Side-chain swaps in a minibinder against a neuronal calcium sensor 2-like protein

The target is a neuronal calcium sensor 2-like protein from the rotifer group Eurotatoria. Its site is a largely helical surface of aromatic and aliphatic side chains, interspersed with polar and charged ones.

Target sequence: MGAKKSKETSSHPKKSDPAELTQEEIQLLLQNTHFNQKQIEEWHSGFIKDCPKGKLDKKKFIDVYKQFYPHGKADKFCGHVFKTFDTDGSGEIDFVEFLIAISVTSQGDIKDKLRMAFNMYDIDKNGRIDKKEMEKIIEAIYDLLGEENRKGENSPPRRVLKIMAKLDKNNDGSLSPDEFINGCLNDEILRHLLAPNAC

Starting binder sequence: DEEDREREEFFMLYLRFFAARDARRLFKRNGEPPEELERRIEELLSEAAEFLRRSSSEDAREQIRAEMAALRRAGQ

Folding the sequences together gives this model.
């Protein structure tokens, strides 16, 4: 099983003007999103108006996301979500990355959404989710929700042990993409916990 | 100009819908969402409805309608 089987993103060549929408980018988006060319151009115009340098930075993303989490700290969780968009690791999201991710979250099938969730948990991008990576994501979710009860059975390590017991078929301490995706397909409670956007 | 402002408004609404759906789903899994979250969602829906009345782009209107419906269904 391939270590990183996700939709093609960020592998396109860097262009000289990040604010420019090239014909190659239009064709890539037509092939990899549900948008038509008129929609792509409208999205691009709005993106550039808000992000004149052709890049959406992490702070702007977090500021929007935090509006809907009044109790908690969104920074860690949003950082992980941001990384699923920021496939080239630049610390900024370009238009192509942004629009592909938007298409997956709004129109993607459940497997595509679960693959995106896997990529969020795979913090070090090695194609597997280990226990520490999963603990970090659960801790970030607790921060997002303002969860104060983090001891005992509700502690991130205990929650990870239960999740791994269900999903780690070969008991090697990490999850492949297939283990994660199939586990979440077959367990609605786990899917709501780990990939709420796939519900 | 006015068309540029409308496109930026569309972009910002869509990004807010993305964040709002995630928040509502996360809070609704076994309980009620915070009252403040629901107030902010109502504000978003109201702003989106105003956008629908003013927008000259049928494609933008269709996308915003779909996002409003998806947000209303999120967490149900």

The 76-residue binder lays its first helix along the site, while its second helix meets target Phe68 and its third approaches target Trp43. No experiment stands behind the structures or binding outcomes described here; all are predictions. Each mutant is made from, and compared with, the best design so far, called the template. Swaps always refer to binder residues.

The first mutant, F10V/M12R, alters two residues of the first helix: Phe10, which rests on target Trp43, and Met12, which lies against target Asp50. Relative to the starting design, the pair is predicted to favor complex formation, and it becomes the template. Val10 makes no steady contact, whereas Arg12 forms a salt bridge with Asp50. Charge pairing is a plausible source of the gain, although the swaps are not tested separately.

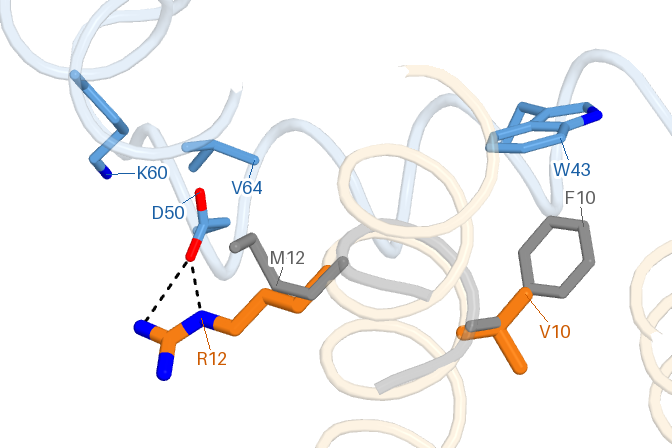
F10V/M12R near target Trp43 and Asp50, with old side chains in gray, new ones in orange and target residues in blue. Only one of the repeated predictions is pictured each time, with dashes for its possible hydrogen bonds; the text goes by what most predictions agree on, which may be fewer bonds.

A19Y/D22L replaces Ala19, which touches target Tyr65 and Phe68, and Asp22, which hydrogen-bonds to Tyr65. Applied to this binder, the pair is predicted to be highly detrimental to binding. No reliable pose emerges, so crowding by the tyrosine and loss of the hydrogen bond are only candidate explanations.

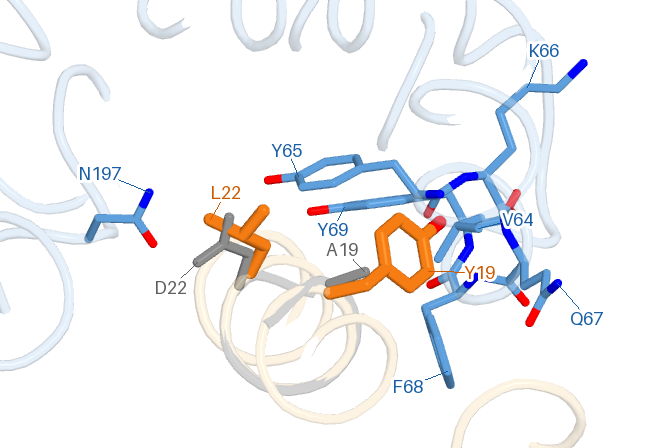
A19Y/D22L laid onto the template's pose, beside target Tyr65, Phe68 and Asn197.

D22Q changes the same partner of target Tyr65 on its own. With this swap, the binder is expected to rank above the template, and Gln22 is carried forward. It keeps the hydrogen bond to Tyr65 and adds one to target Asn197. The longer, neutral amide can both donate and accept hydrogen bonds, which probably helps it span the two.

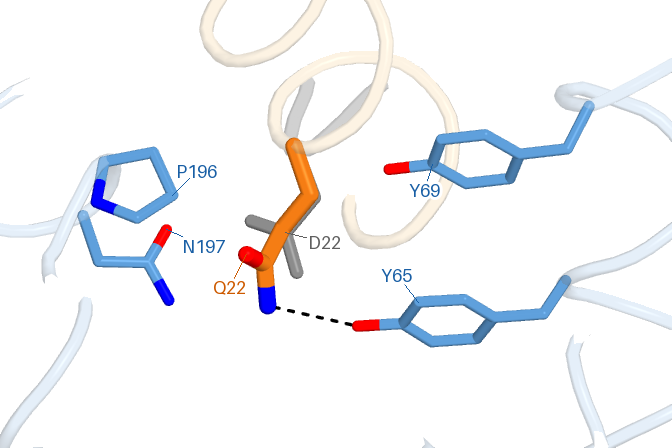
D22Q with target Tyr65, Tyr69, Pro196 and Asn197.

Q22W/D59Y exchanges that amide along with Asp59, a third-helix residue that pairs with target Lys38 but also lies near the like charge of Glu42. Relative to the template, the swaps are predicted to disfavor complex formation strongly. The binder cannot be placed with confidence. Tryptophan may be too bulky for the space beside target Tyr65, though Tyr59 could share responsibility.

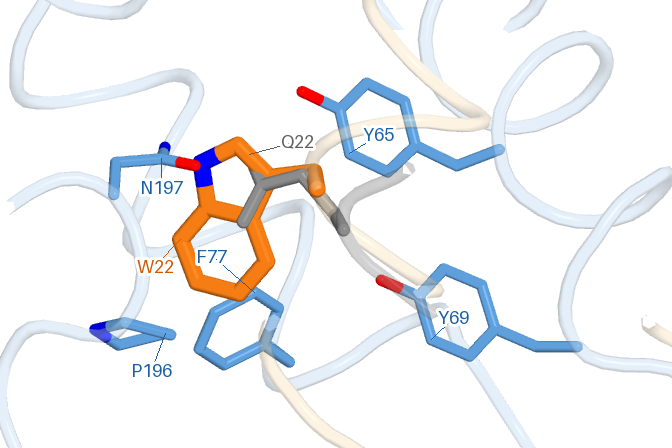
Q22W among target Tyr65, Phe77 and Asn197.

D4E/R29T acts at both ends of the first helix. Asp4 hydrogen-bonds to target Ser45 and touches Lys49, while Arg29 rests on target Ile189, close to Arg159. The pair is predicted to benefit binding, and both swaps are kept. Glu4 only grazes the target, and Thr29 meets target His192. Relief of repulsion between the two arginines is a reasonable, though unisolated, explanation.

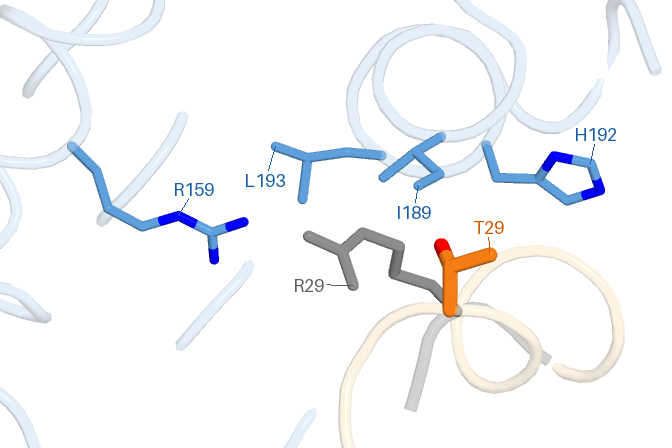
R29T near target Arg159, Ile189 and His192.

V10F/N30L restores phenylalanine in place of Val10, which has no regular partner, and replaces Asn30, which touches target Leu145. The mutant is expected to rank below the template as a binder. Phe10 regains target Trp43 and Leu30 still touches Leu145, but the binder loses contacts with target Lys38, Glu42 and Ile141. A small shift in seating may be responsible, caused by either swap.

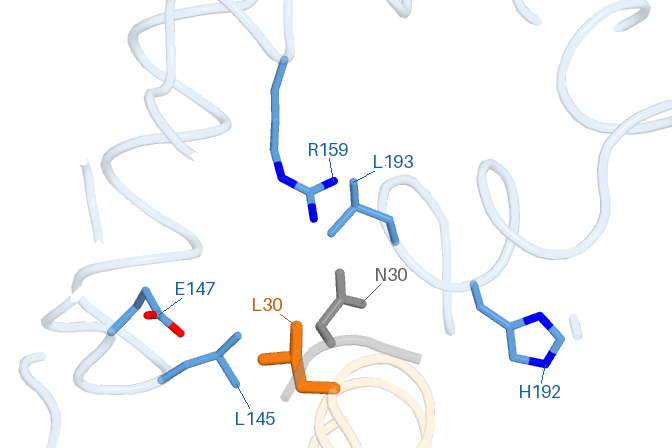
N30L beside target Leu145, Glu147 and Arg159.

R12K/R25Q changes Arg12, the salt-bridge partner of target Asp50, and Arg25, which hydrogen-bonds to the backbone of target Pro196 and touches Cys199. In the prediction, complex formation seems essentially unaffected, and the template stays. Lys12 preserves the salt bridge, while Gln25 hydrogen-bonds to target His192 instead. Either positive side chain appears adequate at position 12.

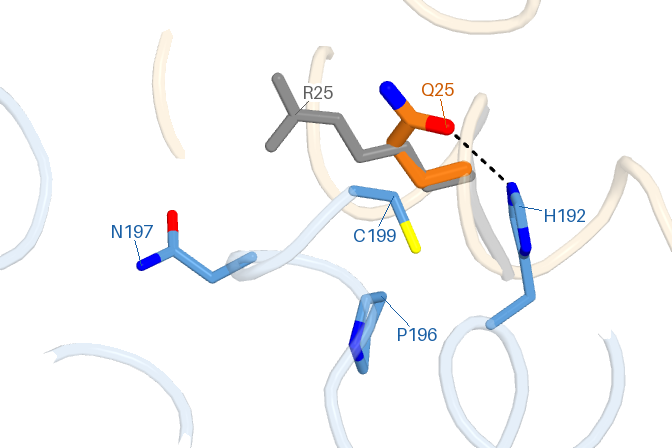
R25Q with target His192, Pro196 and Cys199.

A23L/R25Y again replaces Arg25 beside target Pro196, together with Ala23, which touches target Phe68 and Tyr69 and makes a backbone hydrogen bond to the latter. The pair is predicted to be beneficial for binding and joins the template. Leu23 reaches target Tyr65 and Leu144, and Tyr25 lies against target His192, Pro196 and Cys199. Fuller nonpolar packing probably outweighs the hydrogen bonds given up.

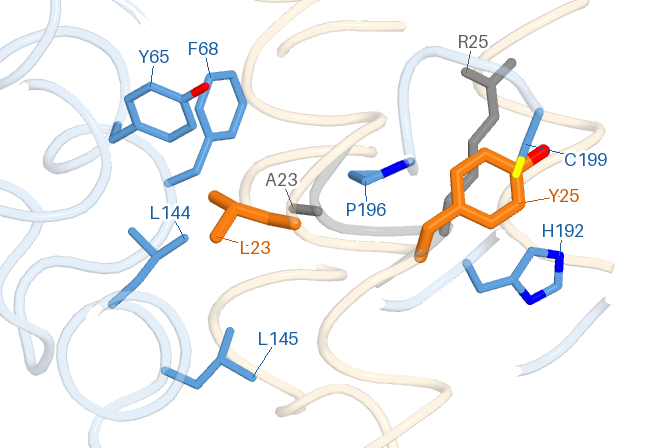
A23L/R25Y among target Tyr65, Leu144, His192 and Pro196.

Y25R/T29G removes that tyrosine and also the side chain of Thr29, which contacts target His192 and Leu193. The modelled binder likely ranks alongside the template, which is retained. Arg25 covers the same residues as the tyrosine, and the Gly29 backbone hydrogen-bonds to target Arg159. This hints that Leu23 matters more than Tyr25 in the preceding gain, although the glycine could mask a loss.

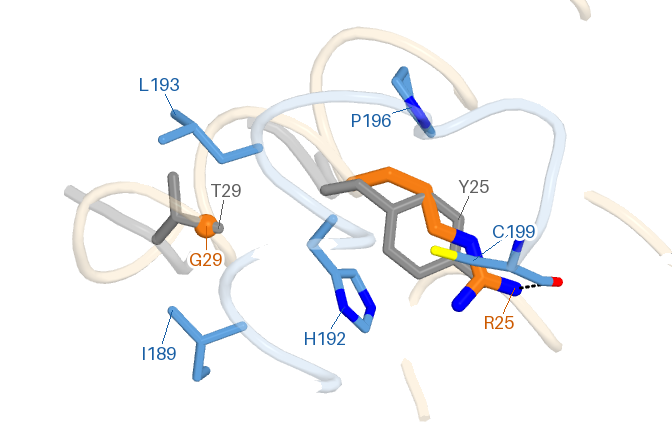
Y25R/T29G near target His192, Leu193 and Pro196.

L15I/F18L alters the middle of the first helix, where Leu15 touches target Phe61 and Val64, and Phe18 touches target Phe61 and Asn197. Relative to the template, the pair is predicted to disfavor complex formation. Ile15 adds target Phe98, while Leu18 retains only Phe61. The smaller leucine may fill its space less well, or the β-branched isoleucine may suit the helix poorly.

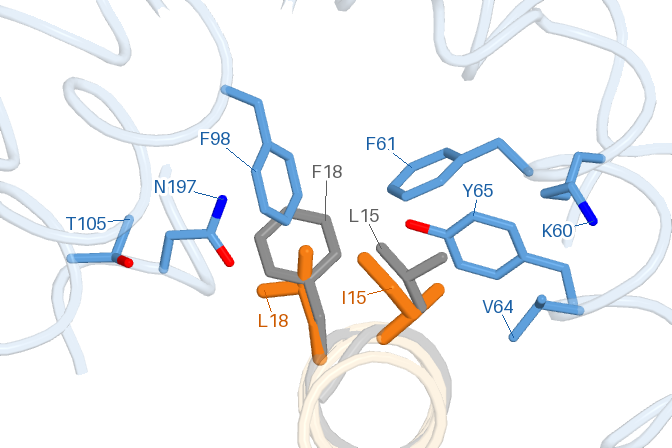
L15I/F18L with target Phe61, Val64, Phe98 and Asn197.

Q22L replaces only Gln22, which now hydrogen-bonds to target Tyr65 and nestles against Phe77, Pro196 and Asn197. The swap is predicted to be severely detrimental to binding. No dependable pose is available to inspect, but leucine is similar in size to glutamine, so the missing polar group is the likely cause. That reading also fits the earlier mutants carrying leucine or tryptophan here.

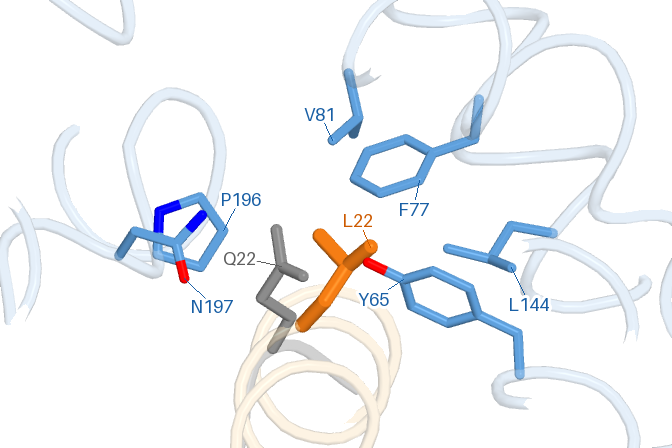
Q22L laid onto the template's pose, among target Tyr65, Phe77 and Asn197.

R7N/R21S changes Arg7, which forms a salt bridge with target Glu42 and touches Ser45, and Arg21, which merely brushes target Pro196 and Asn197. The mutant is expected to rank level with the template and is not adopted. Asn7 hydrogen-bonds to Ser45, perhaps offsetting the lost salt bridge, and Ser21 has no lasting contact.

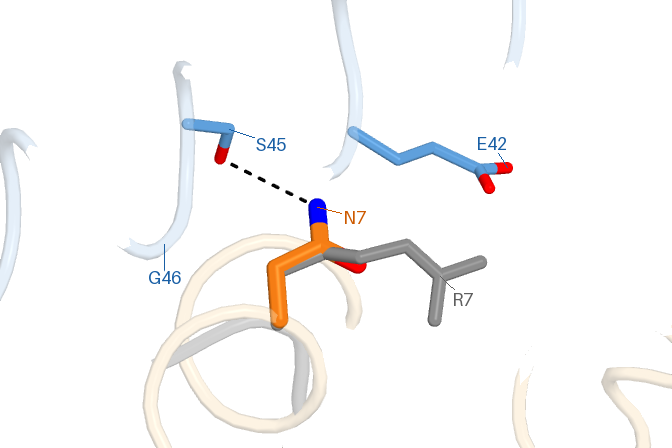
R7N beside target Glu42, Ser45 and Gly46.

R16E/R40S replaces arginines on the first and second helices. Both hydrogen-bond to target Gln67, Arg40 to its backbone, and both lie against target Phe68. Relative to the template, the pair is computed to disfavor complex formation by a wide margin. Glu16 keeps both partners, but Ser40 retains only Phe68, and binder Arg12 loses its salt bridge to target Asp50. Serine is probably too short to reach the backbone, and the new glutamate may draw Arg12 away.

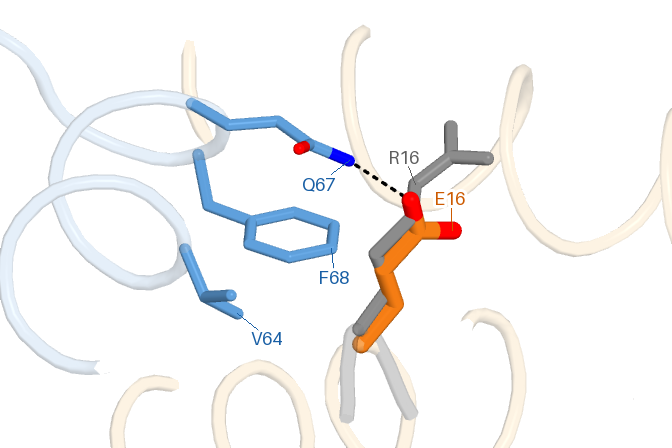
R16E with target Val64, Gln67 and Phe68.

E8S/D59R changes two acidic residues: Glu8, against target Lys49 and Asp50, and Asp59, near target Glu42. The pair is predicted to be neutral for binding, so the template stands. Ser8 hydrogen-bonds to Asp50 and Arg59 pairs with Glu42. However, Arg59 also approaches the like charge of target Lys38, and binder Arg7 loses its own bridge to Glu42, so the effects may cancel.

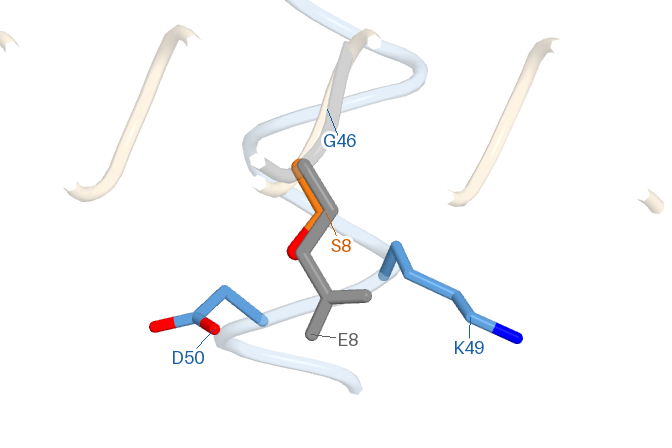
E8S near target Gly46, Lys49 and Asp50.

K28L replaces a first-helix lysine in glancing contact with target His192. With this swap, the binder is expected to rank alongside the template, which is kept. Leu28 finds no consistent partner, suggesting that the position lies outside the working interface.

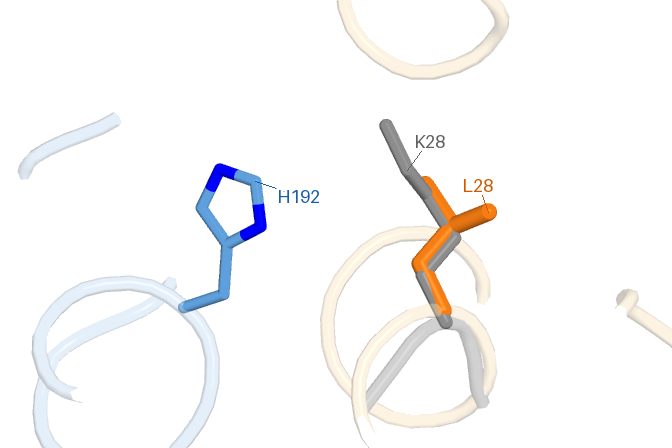
K28L and target His192.

F11L/T29Y changes Phe11, which sits among target Trp43, Gly46, Phe47, Asp50, Cys51 and Phe98, and Thr29, beside target His192 and Leu193. The pair is predicted to disfavor complex formation relative to the template. Leu11 loses Trp43, Gly46 and Cys51, while Tyr29 contacts target Ile189 instead. An underfilled aromatic pocket is a plausible cause, though the tyrosine may contribute.

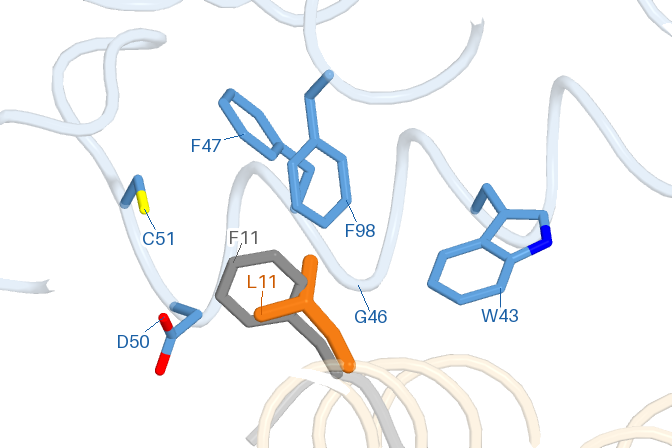
F11L among target Trp43, Phe47, Cys51 and Phe98.

Y14F removes the hydroxyl from Tyr14, which hydrogen-bonds to target Thr105 and rests on Trp43, Phe98 and Ile102. The swap is predicted to be neutral for binding and is not carried forward. Phe14 keeps the same nonpolar partners, so the ring appears to matter more than the hydrogen bond.

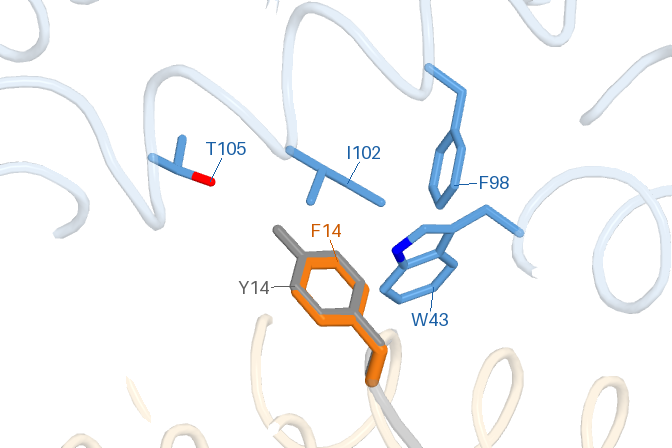
Y14F with target Trp43, Phe98, Ile102 and Thr105.

The best design overall carries D4E/F10V/M12R/D22Q/A23L/R25Y/R29T. Its interface is confidently modelled, and it is predicted to bind far better than the starting design.

Final binder sequence: DEEEREREEVFRLYLRFFAARQLRYLFKTNGEPPEELERRIEELLSEAAEFLRRSSSEDAREQIRAEMAALRRAGQ

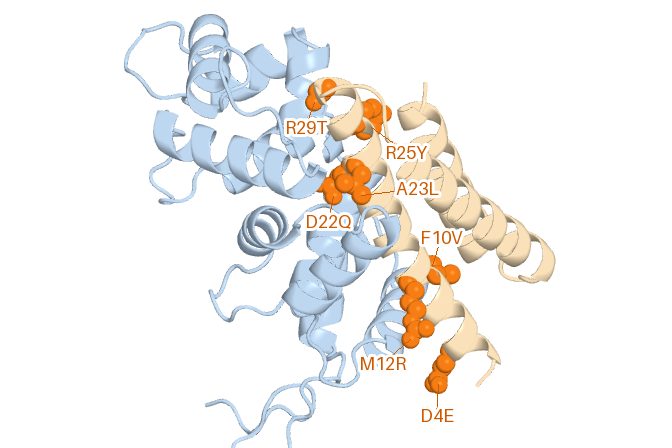
The final complex, with the target in pale blue, the binder in pale orange and side chains that differ from the start as orange spheres.

Against this target, the predictions favor a long helix with a well-filled nonpolar face. Aromatic rings at binder positions 11 and 14 meet target Trp43 and Phe98, binder Leu15 and Phe18 meet target Phe61, and binder Leu23, Leu26 and Phe27 cover the region around target Leu144 and Leu145. Within that face, the clearest preference is for a polar side chain at position 22 that can hydrogen-bond to target Tyr65, with glutamine ahead of aspartate. Paired swaps also point to a positive charge at position 12, opposite target Asp50, and to keeping binder Arg16 and Arg40 beside target Gln67 and Phe68.

The predictions argue against leucine at position 22. Less certainly, because these swaps come in pairs, they also argue against tryptophan there, a large ring at position 19, smaller side chains at 11 and 18, and the combination of Phe10 with Leu30. Binder positions 7, 8, 21, 25, 28 and 59 appear more permissive, and exchanging one contact for another at these edges tends to leave predicted binding much as it is.